# Editing a minibinder against a four helix bundle protein

Our target was a four helix bundle protein from the Patescibacteria group.

Target sequence: MRTFRFLELPVYKDGKSFYRKCLFLTKNLNKQYWELGDQLRRAALSVCLNIAEGSAKYSDKDFKRFLENSLGSINEAIACLDIAYDNSLIKKATYEDLKVLAESITKQLEGLAKKLRSS

Starting minibinder: ASARELVAEFRRQAREHGREPRPDEIREVVRRLNRQDGEETRRFLADEYRDALESGDDERLSDFVDLITIGADPNDDAFFDAAFAELERVRAEL

Structure prediction before any mutation:
């Protein structure tokens, strides 16, 4: 029996990296934007948690549902970053870097979900 | 001193280009820092972060945040994880 297999998933590792970047970034936000920072951290963490929870499901249908939840969380995180960028809270280079990582995570999640349909 | 020189060169190049540095340029600086003495580099970065926060120099702080945030490599980050830990300790002290 292989326990905690999600720990080895490349998309889970990338999700943790995305979360860590968001954590550091939001610690340097002006305190008046605490709500935006909190929402971004929650969304980024949810990406990881949905991957982990989905990996424990017996059915591919249930696993796919959690992958879709994770995709939703990525979109929420990007919305927070877009708002942060629009309010000059983060620079373009940082926003673009996080977008590229989020796009990679999105593609990996979509690929995993597609593979579940095929098997 | 070597870490100091690398960061100073990065800042000079950004000013000369008259544009925001690209993520690849920032990753190159981080890659070069990773070749340095890890403890010395971490201490230098912590000192720079503290100085940026205490001086209220928003541009310097923003450049530092870019360096750390973009430079973190999800596939090879043990050294940079240690650097993040030092920077978190500085933040907690202030």
């Amino acid at each position: 029996m292989r326990t905690f297999r999600f720990l080895e998933l490349p998309v889970y590792k990338d999700g943790k990296s995305f979360y860590r970047k968001c954590l550091f970034l939001t610690k340097n936000l002006n305190k008046q934007y605490w709500e935006l920072g909190d929402q971004l951290r929650r969304a980024a963490l949810s990406v990881c948690l949905n991957i982990a929870e989905g990996s424990a499901k017996y059915s591919d249908k249930d696993f796919k549902r959690f992958l879709e939840n994770s995709l939703g969380s990525i979109n929420e995180a990007i919305a927070c970053l877009d708002i942060a960028y629009d309010n000059s809270l983060i620079k373009k280079a940082t926003y673009e870097d996080l977008k590229v990582l989020a796009e990679s995570i999105t593609k990996q999640l979509e690929g995993l979900a597609k593979k579940l349909r095929s098997s | 001193a070597s870490a100091r020189e690398l960061v100073a060169e990065f800042r000079r190049q950004a000013r000369e280009h008259g544009r925001e540095p690209r993520p690849d340029e920032i990753r190159e600086v981080v890659r070069r820092l990773n070749r340095q003495d890890g403890e010395e580099t971490r201490r230098f970065l912590a000192d720079e972060y503290r100085d940026a926060l205490e001086s209220g120099d928003d541009e310097r702080l923003s450049d530092f945040v870019d360096l750390i945030t973009i430079g973190a490599d999800p596939n090879d980050d043990a050294f940079f994880d240690a650097a993040f830990a030092e920077l978190e300790r500085v933040r907690a002290e202030l």

Every structure and outcome here came from computation, and none from experiment.

## I68M

We begin in the binder's fourth helix with I68M, which was predicted to bind worse than the starting design. Ile68 had rested against the target's Phe24, and with methionine the binder could not be placed reliably. Both side chains are hydrophobic, so the ring may have preferred the firmer, branched shape of isoleucine.

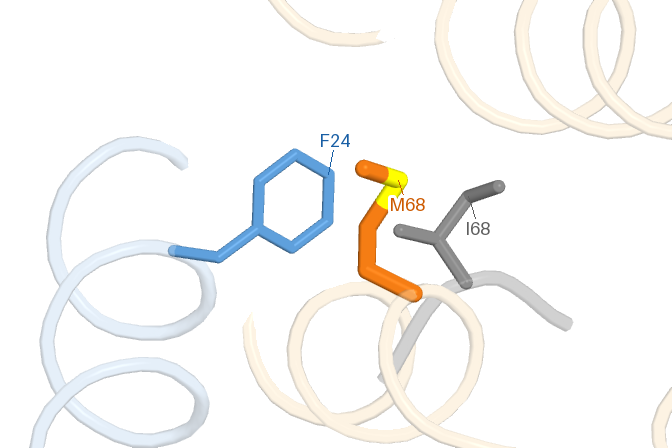
I68M overlaid on the earlier pose, with the old side chain in gray, the new one in orange and the target's Phe24 in blue. In every panel, a dashed line is a polar contact in that particular model; the text goes by what most predictions agree on, which may be fewer bonds.

## I70A

Two residues along, I70A also weakened predicted binding. Ile70 had lain across the target's Ala93, Thr94 and Asp97, and the mutant had no dependable pose. A lone methyl group was probably too small to cover that patch. The starting sequence remained our working design.

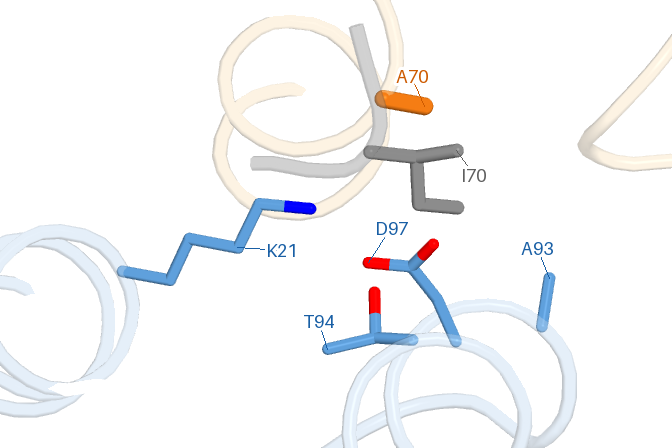
I70A on the earlier pose, with the target's Lys21, Ala93, Thr94 and Asp97.

## T69V

The T69V mutant was predicted to bind far better, and it became the working design. Like threonine, valine packed against the target's Lys21 and hydrogen-bonded to it through the binder's backbone, so the contacts alone did not explain the gain. But consider the chemistry: valine keeps threonine's shape while exchanging a hydroxyl for a methyl. That plausibly removed the cost of burying a polar group.

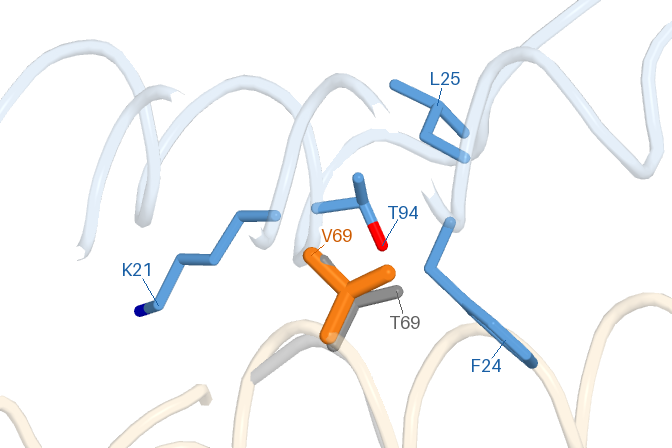
T69V among the target's Lys21, Phe24, Leu25 and Thr94.

## V65Y

One helical turn back, V65Y was predicted to bind far worse than the new working design. Val65 had nestled against the target's Phe24 and Asn28. With tyrosine, no convincing complex emerged, which suggested that this spot had too little room for a large ring.

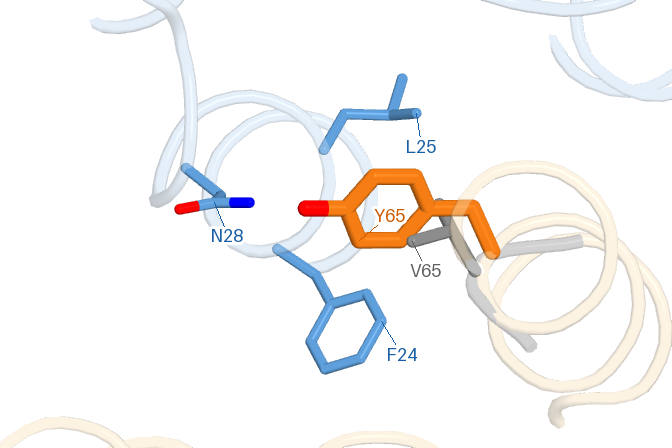
V65Y beside the target's Phe24, Leu25 and Asn28.

## D66S

Next door, D66S brought a large drop in predicted binding. Asp66 had leaned on the target's Lys91 and hydrogen-bonded to its Thr94, whereas the mutant's placement was uncertain. Serine can form hydrogen bonds too, but it probably lacked the reach, and it offered no negative charge beside the lysine.

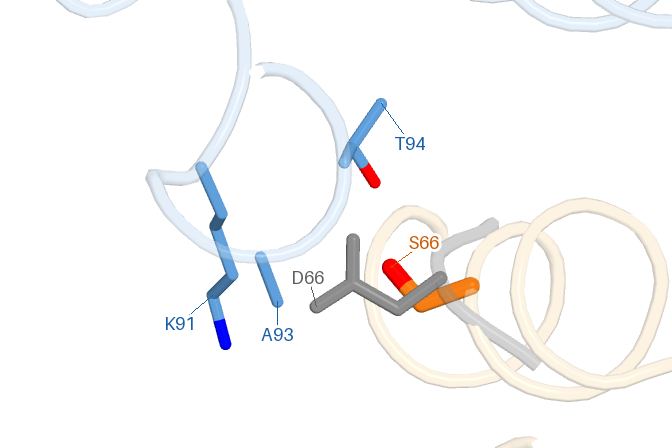
D66S superimposed on the earlier pose, near the target's Lys91, Ala93 and Thr94.

## P74V

Moving into the loop after the fourth helix, P74V left predicted binding about the same and was not kept. Pro74 had touched the target's Ser17, while valine found no lasting partner. Nearby, the binder's Ala72 lost its backbone hydrogen bond to the target's Lys21, and the binder's Asp73 gained a salt bridge to that lysine. These changes may have roughly cancelled.

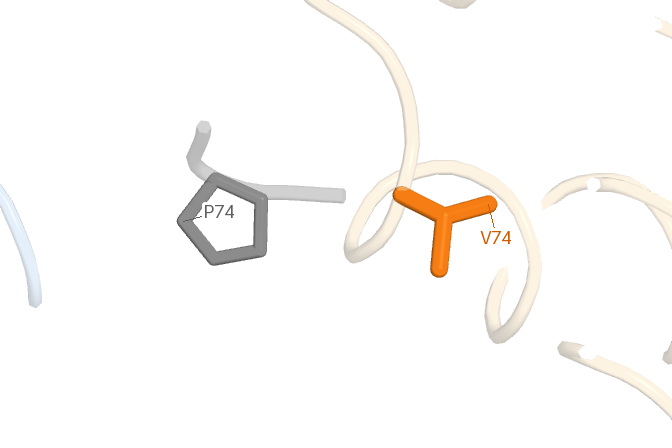
P74V with the old binder laid onto the new pose and no target residue near enough to draw.

## E88D

In the fifth helix, E88D was predicted to bind better, and it joined T69V in the working design. Glu88 had formed a salt bridge with the target's Lys27, and Asp88 paired with both that lysine and the target's Arg20. The binder's Val65 also picked up a contact with the target's Leu25. Notice that the charge stayed the same, so the shorter side chain may simply have positioned it better.

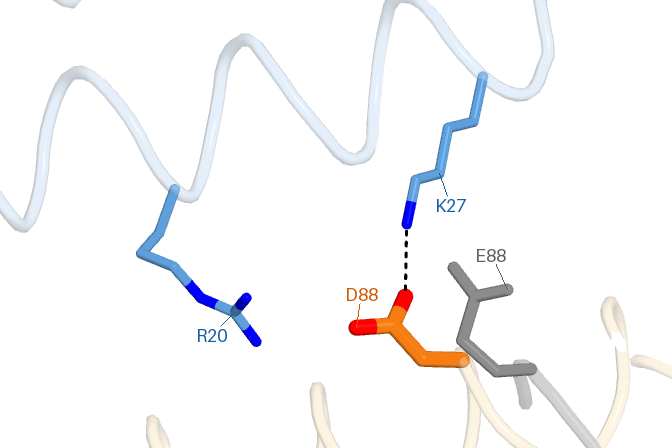
E88D with the target's Arg20 and Lys27.

## R27M

Over in the second helix, R27M made predicted binding much worse. The binder's Arg27 had formed a salt bridge with the target's Asp97, and without it there was no trustworthy pose. Methionine retains much of arginine's length but none of its charge, which pointed to the charge as the useful part.

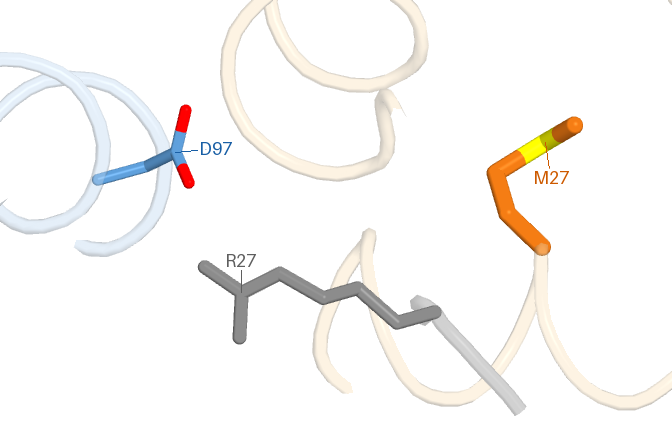
R27M mapped onto the earlier pose, with the target's Asp97.

## E20A

The loop mutant E20A was likewise predicted to bind far worse. In the working design, Glu20 had only grazed the target's Lys91, yet alanine left the complex poorly defined. So faint a contact hardly accounted for the loss, although longer-range attraction to the lysine might have contributed.

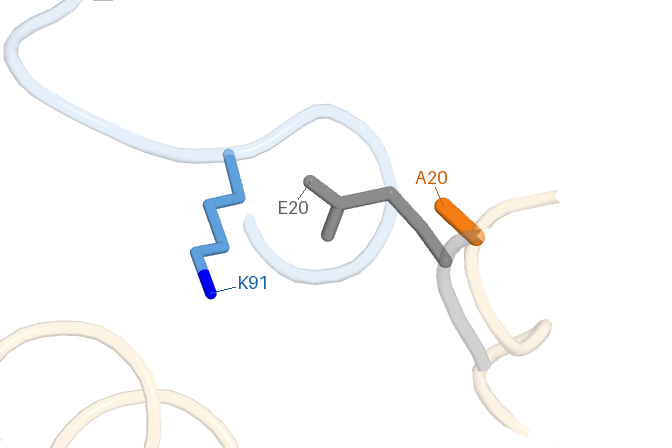
E20A near the target's Lys91.

## P21I

At the adjacent position, P21I sharply reduced predicted binding. The binder's Pro21 had just brushed the target's Ala93, and isoleucine held no consistent contact, so we have to look elsewhere. The binder's Arg27 lost its salt bridge to the target's Asp97, and the binder's Tyr49 stopped packing against the target's Phe24 and Asn28.

New contacts from the binder's Val69, Asp77 and Phe84, to the target's Thr94, Arg20 and Leu23 respectively, did not compensate. Proline restricts the backbone, and it may have held this loop in a shape that seated the binder well.

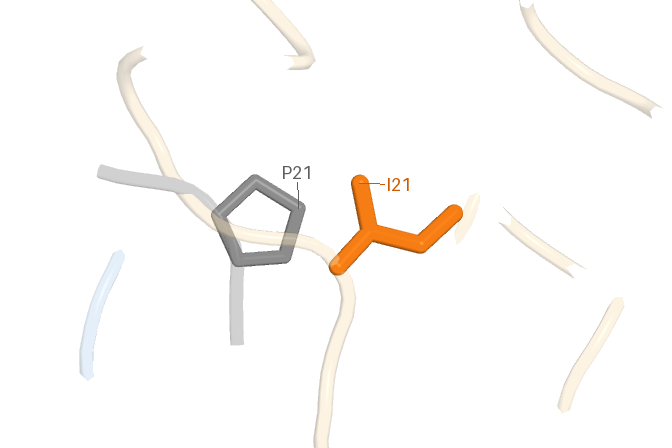
P21I, with no target residue close enough to show.

## A72L

Back in the loop after the fourth helix, A72L was predicted to bind better and was carried forward. Leucine itself only skimmed the target's Lys21, to which Ala72 had made a backbone hydrogen bond. The binder's Val65 and Arg91 also lost packing against the target's Leu25 and Lys27, respectively.

In exchange, the binder's Val69 reached the target's Thr94, and the target's Lys13 gained a hydrogen bond to the backbone of the binder's Pro74 and a salt bridge to the binder's Asp77. The benefit therefore seemed indirect, perhaps arising from a resettled loop.

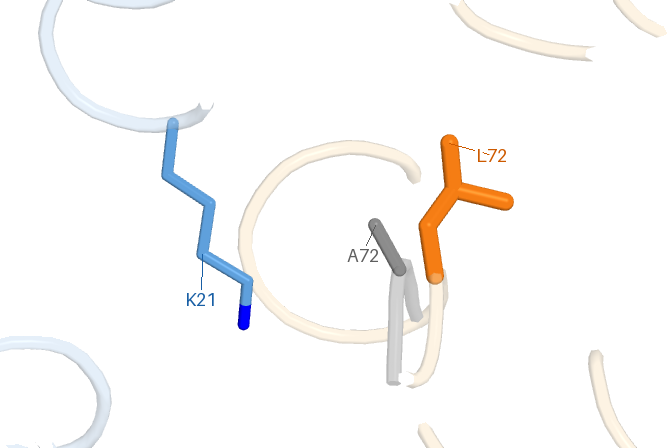
A72L next to the target's Lys21.

## R43E

Reversing a charge in the third helix with R43E made little difference to predicted binding, and the working design kept arginine. Neither side chain engaged the target in a sustained way, which probably explained the tolerance.

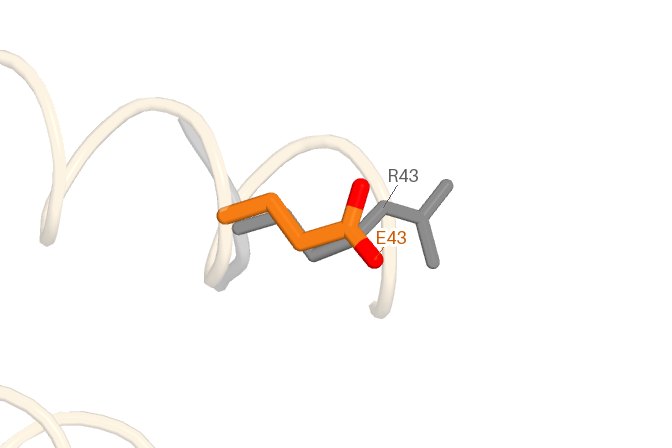
R43E, with no target residue within drawing range.

## D88F

With D88F, the design was predicted to bind far worse. By this stage, Asp88 had its salt bridge with the target's Arg20 alone, and phenylalanine traded that for packing against the target's Lys27. The binder's Asp81 took over the pairing with Arg20, but its Pro74 and Asp77 let go of the target's Lys13, and its Phe80 left the target's Ser17. A short acid apparently suited these basic surroundings better than either a longer acid or a ring.

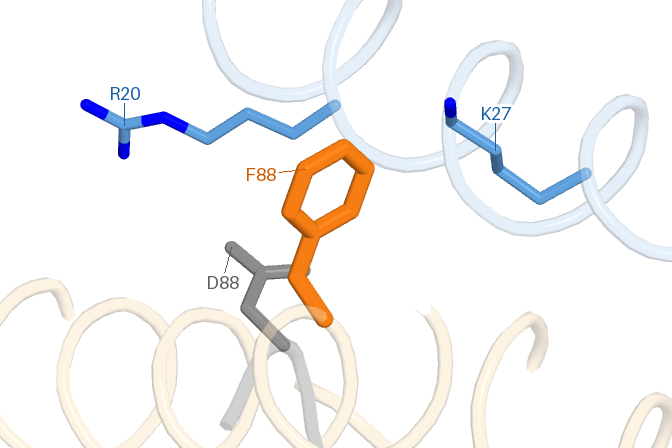
D88F alongside the target's Arg20 and Lys27.

## V69A

Trimming a side chain with V69A caused a steep fall in predicted binding. Besides its backbone hydrogen bond to the target's Lys21, Val69 had packed against that lysine and the target's Thr94 and Leu98. The mutant yielded no reliable arrangement. Taken together with threonine, alanine suggested that this position needed both nonpolar character and enough bulk.

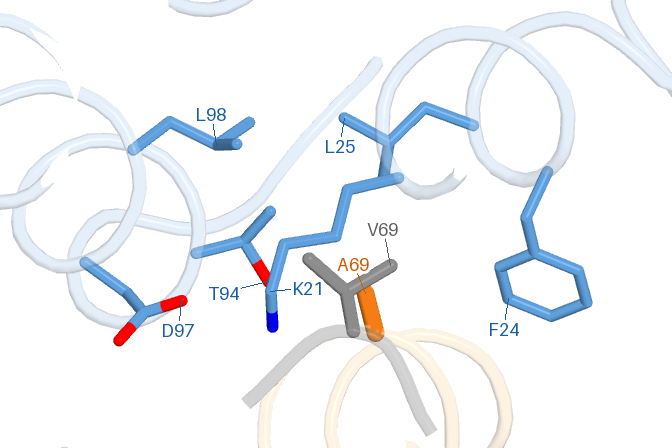
V69A amid the target's Lys21, Phe24, Leu25, Thr94, Asp97 and Leu98.

## P74L

The P74L mutant was predicted to bind much worse. Pro74 had sat against the target's Ser17, with its backbone hydrogen-bonded to the target's Lys13, and leucine left the binder's position in doubt. Recall that valine had been tolerated here, but before A72L brought the Lys13 contacts. The loop may since have come to depend on proline.

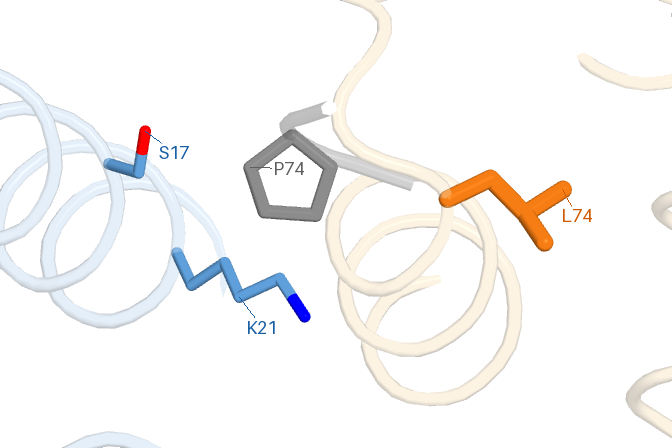
P74L laid over the earlier pose, with the target's Ser17 and Lys21.

## R91A

Near the end of the fifth helix, R91A was predicted to bind about as well as the working design, and it was not adopted. The binder's Arg91 had hydrogen-bonded to the target's Asn28 and to the backbone of its Lys27. Alanine scarcely reached that lysine, and the binder's Phe84 lost contact with the target's Lys21. Perhaps those hydrogen bonds were worth little because water could replace them.

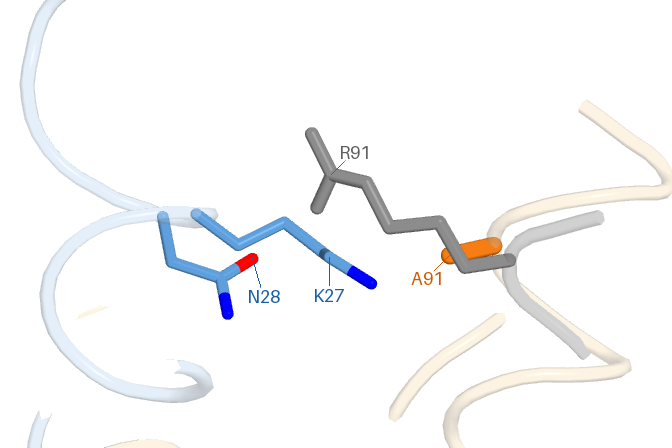
R91A with the target's Lys27 and Asn28.

## P74A

Predicted binding was far worse with P74A. In place of proline's contacts with the target's Lys13 and Ser17, we were again left without a credible pose. Since a small replacement fared poorly just as a large one had, crowding alone was an unlikely cause. Proline's rigidity was the more plausible requirement, at least in the loop containing Leu72.

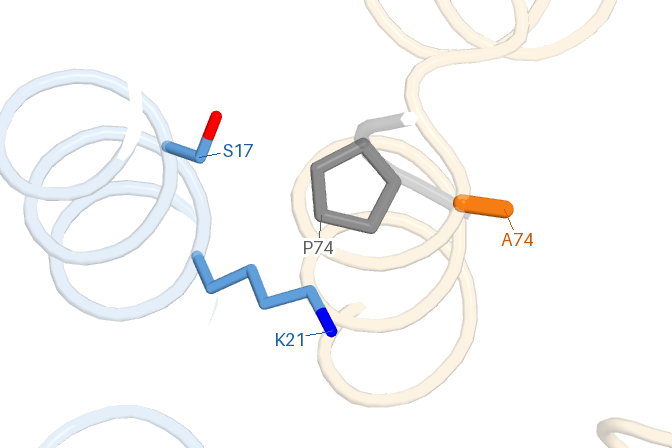
P74A placed on the earlier pose, near the target's Ser17 and Lys21.

## T69V+A72L+E88D

The best design overall carried T69V+A72L+E88D. It was predicted to bind far better than the starting minibinder, and its interface was modelled with confidence.

Final sequence: ASARELVAEFRRQAREHGREPRPDEIREVVRRLNRQDGEETRRFLADEYRDALESGDDERLSDFVDLIVIGLDPNDDAFFDAAFAELDRVRAEL

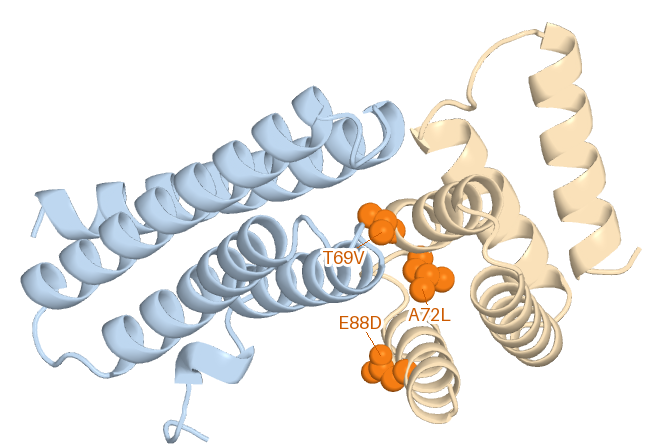
The whole final complex, with the target in pale blue, the binder in pale orange and the side chains of T69V+A72L+E88D as orange spheres.

So what did this target want from a binder? First, the predictions favored branched, nonpolar side chains along the binder's fourth helix. Val65 and Ile68 met the target's Phe24, Val69 met its Lys21, Thr94 and Leu98, and Ile70 covered its Ala93, Thr94 and Asp97. The binder's Tyr49, Phe64, Phe80, Phe84 and Leu87 added further packing, though no edit tested them.

Second, the predictions favored complementary charges around that core. On the binder, these were Arg27 facing the target's Asp97, Glu20 and Asp66 near its Lys91, and the short Asp88 facing its Arg20. The binder's Glu59 and Asp63 also paired with Lys91, and its Asp77 with the target's Lys13, but these acids went untested. In the binder's loops, the preferred residues were Pro21 and the combination of Leu72 with Pro74, probably for the shapes they supported.

Binder positions 43 and 91 tolerated the edits tried. Elsewhere, the predictions argued against a bulky ring at 65 or 88, methionine at 68, a hydroxyl at 69, shrinking 69 or 70, removing the charge at 20, 27 or 66, and replacing either of those loop prolines in the final design.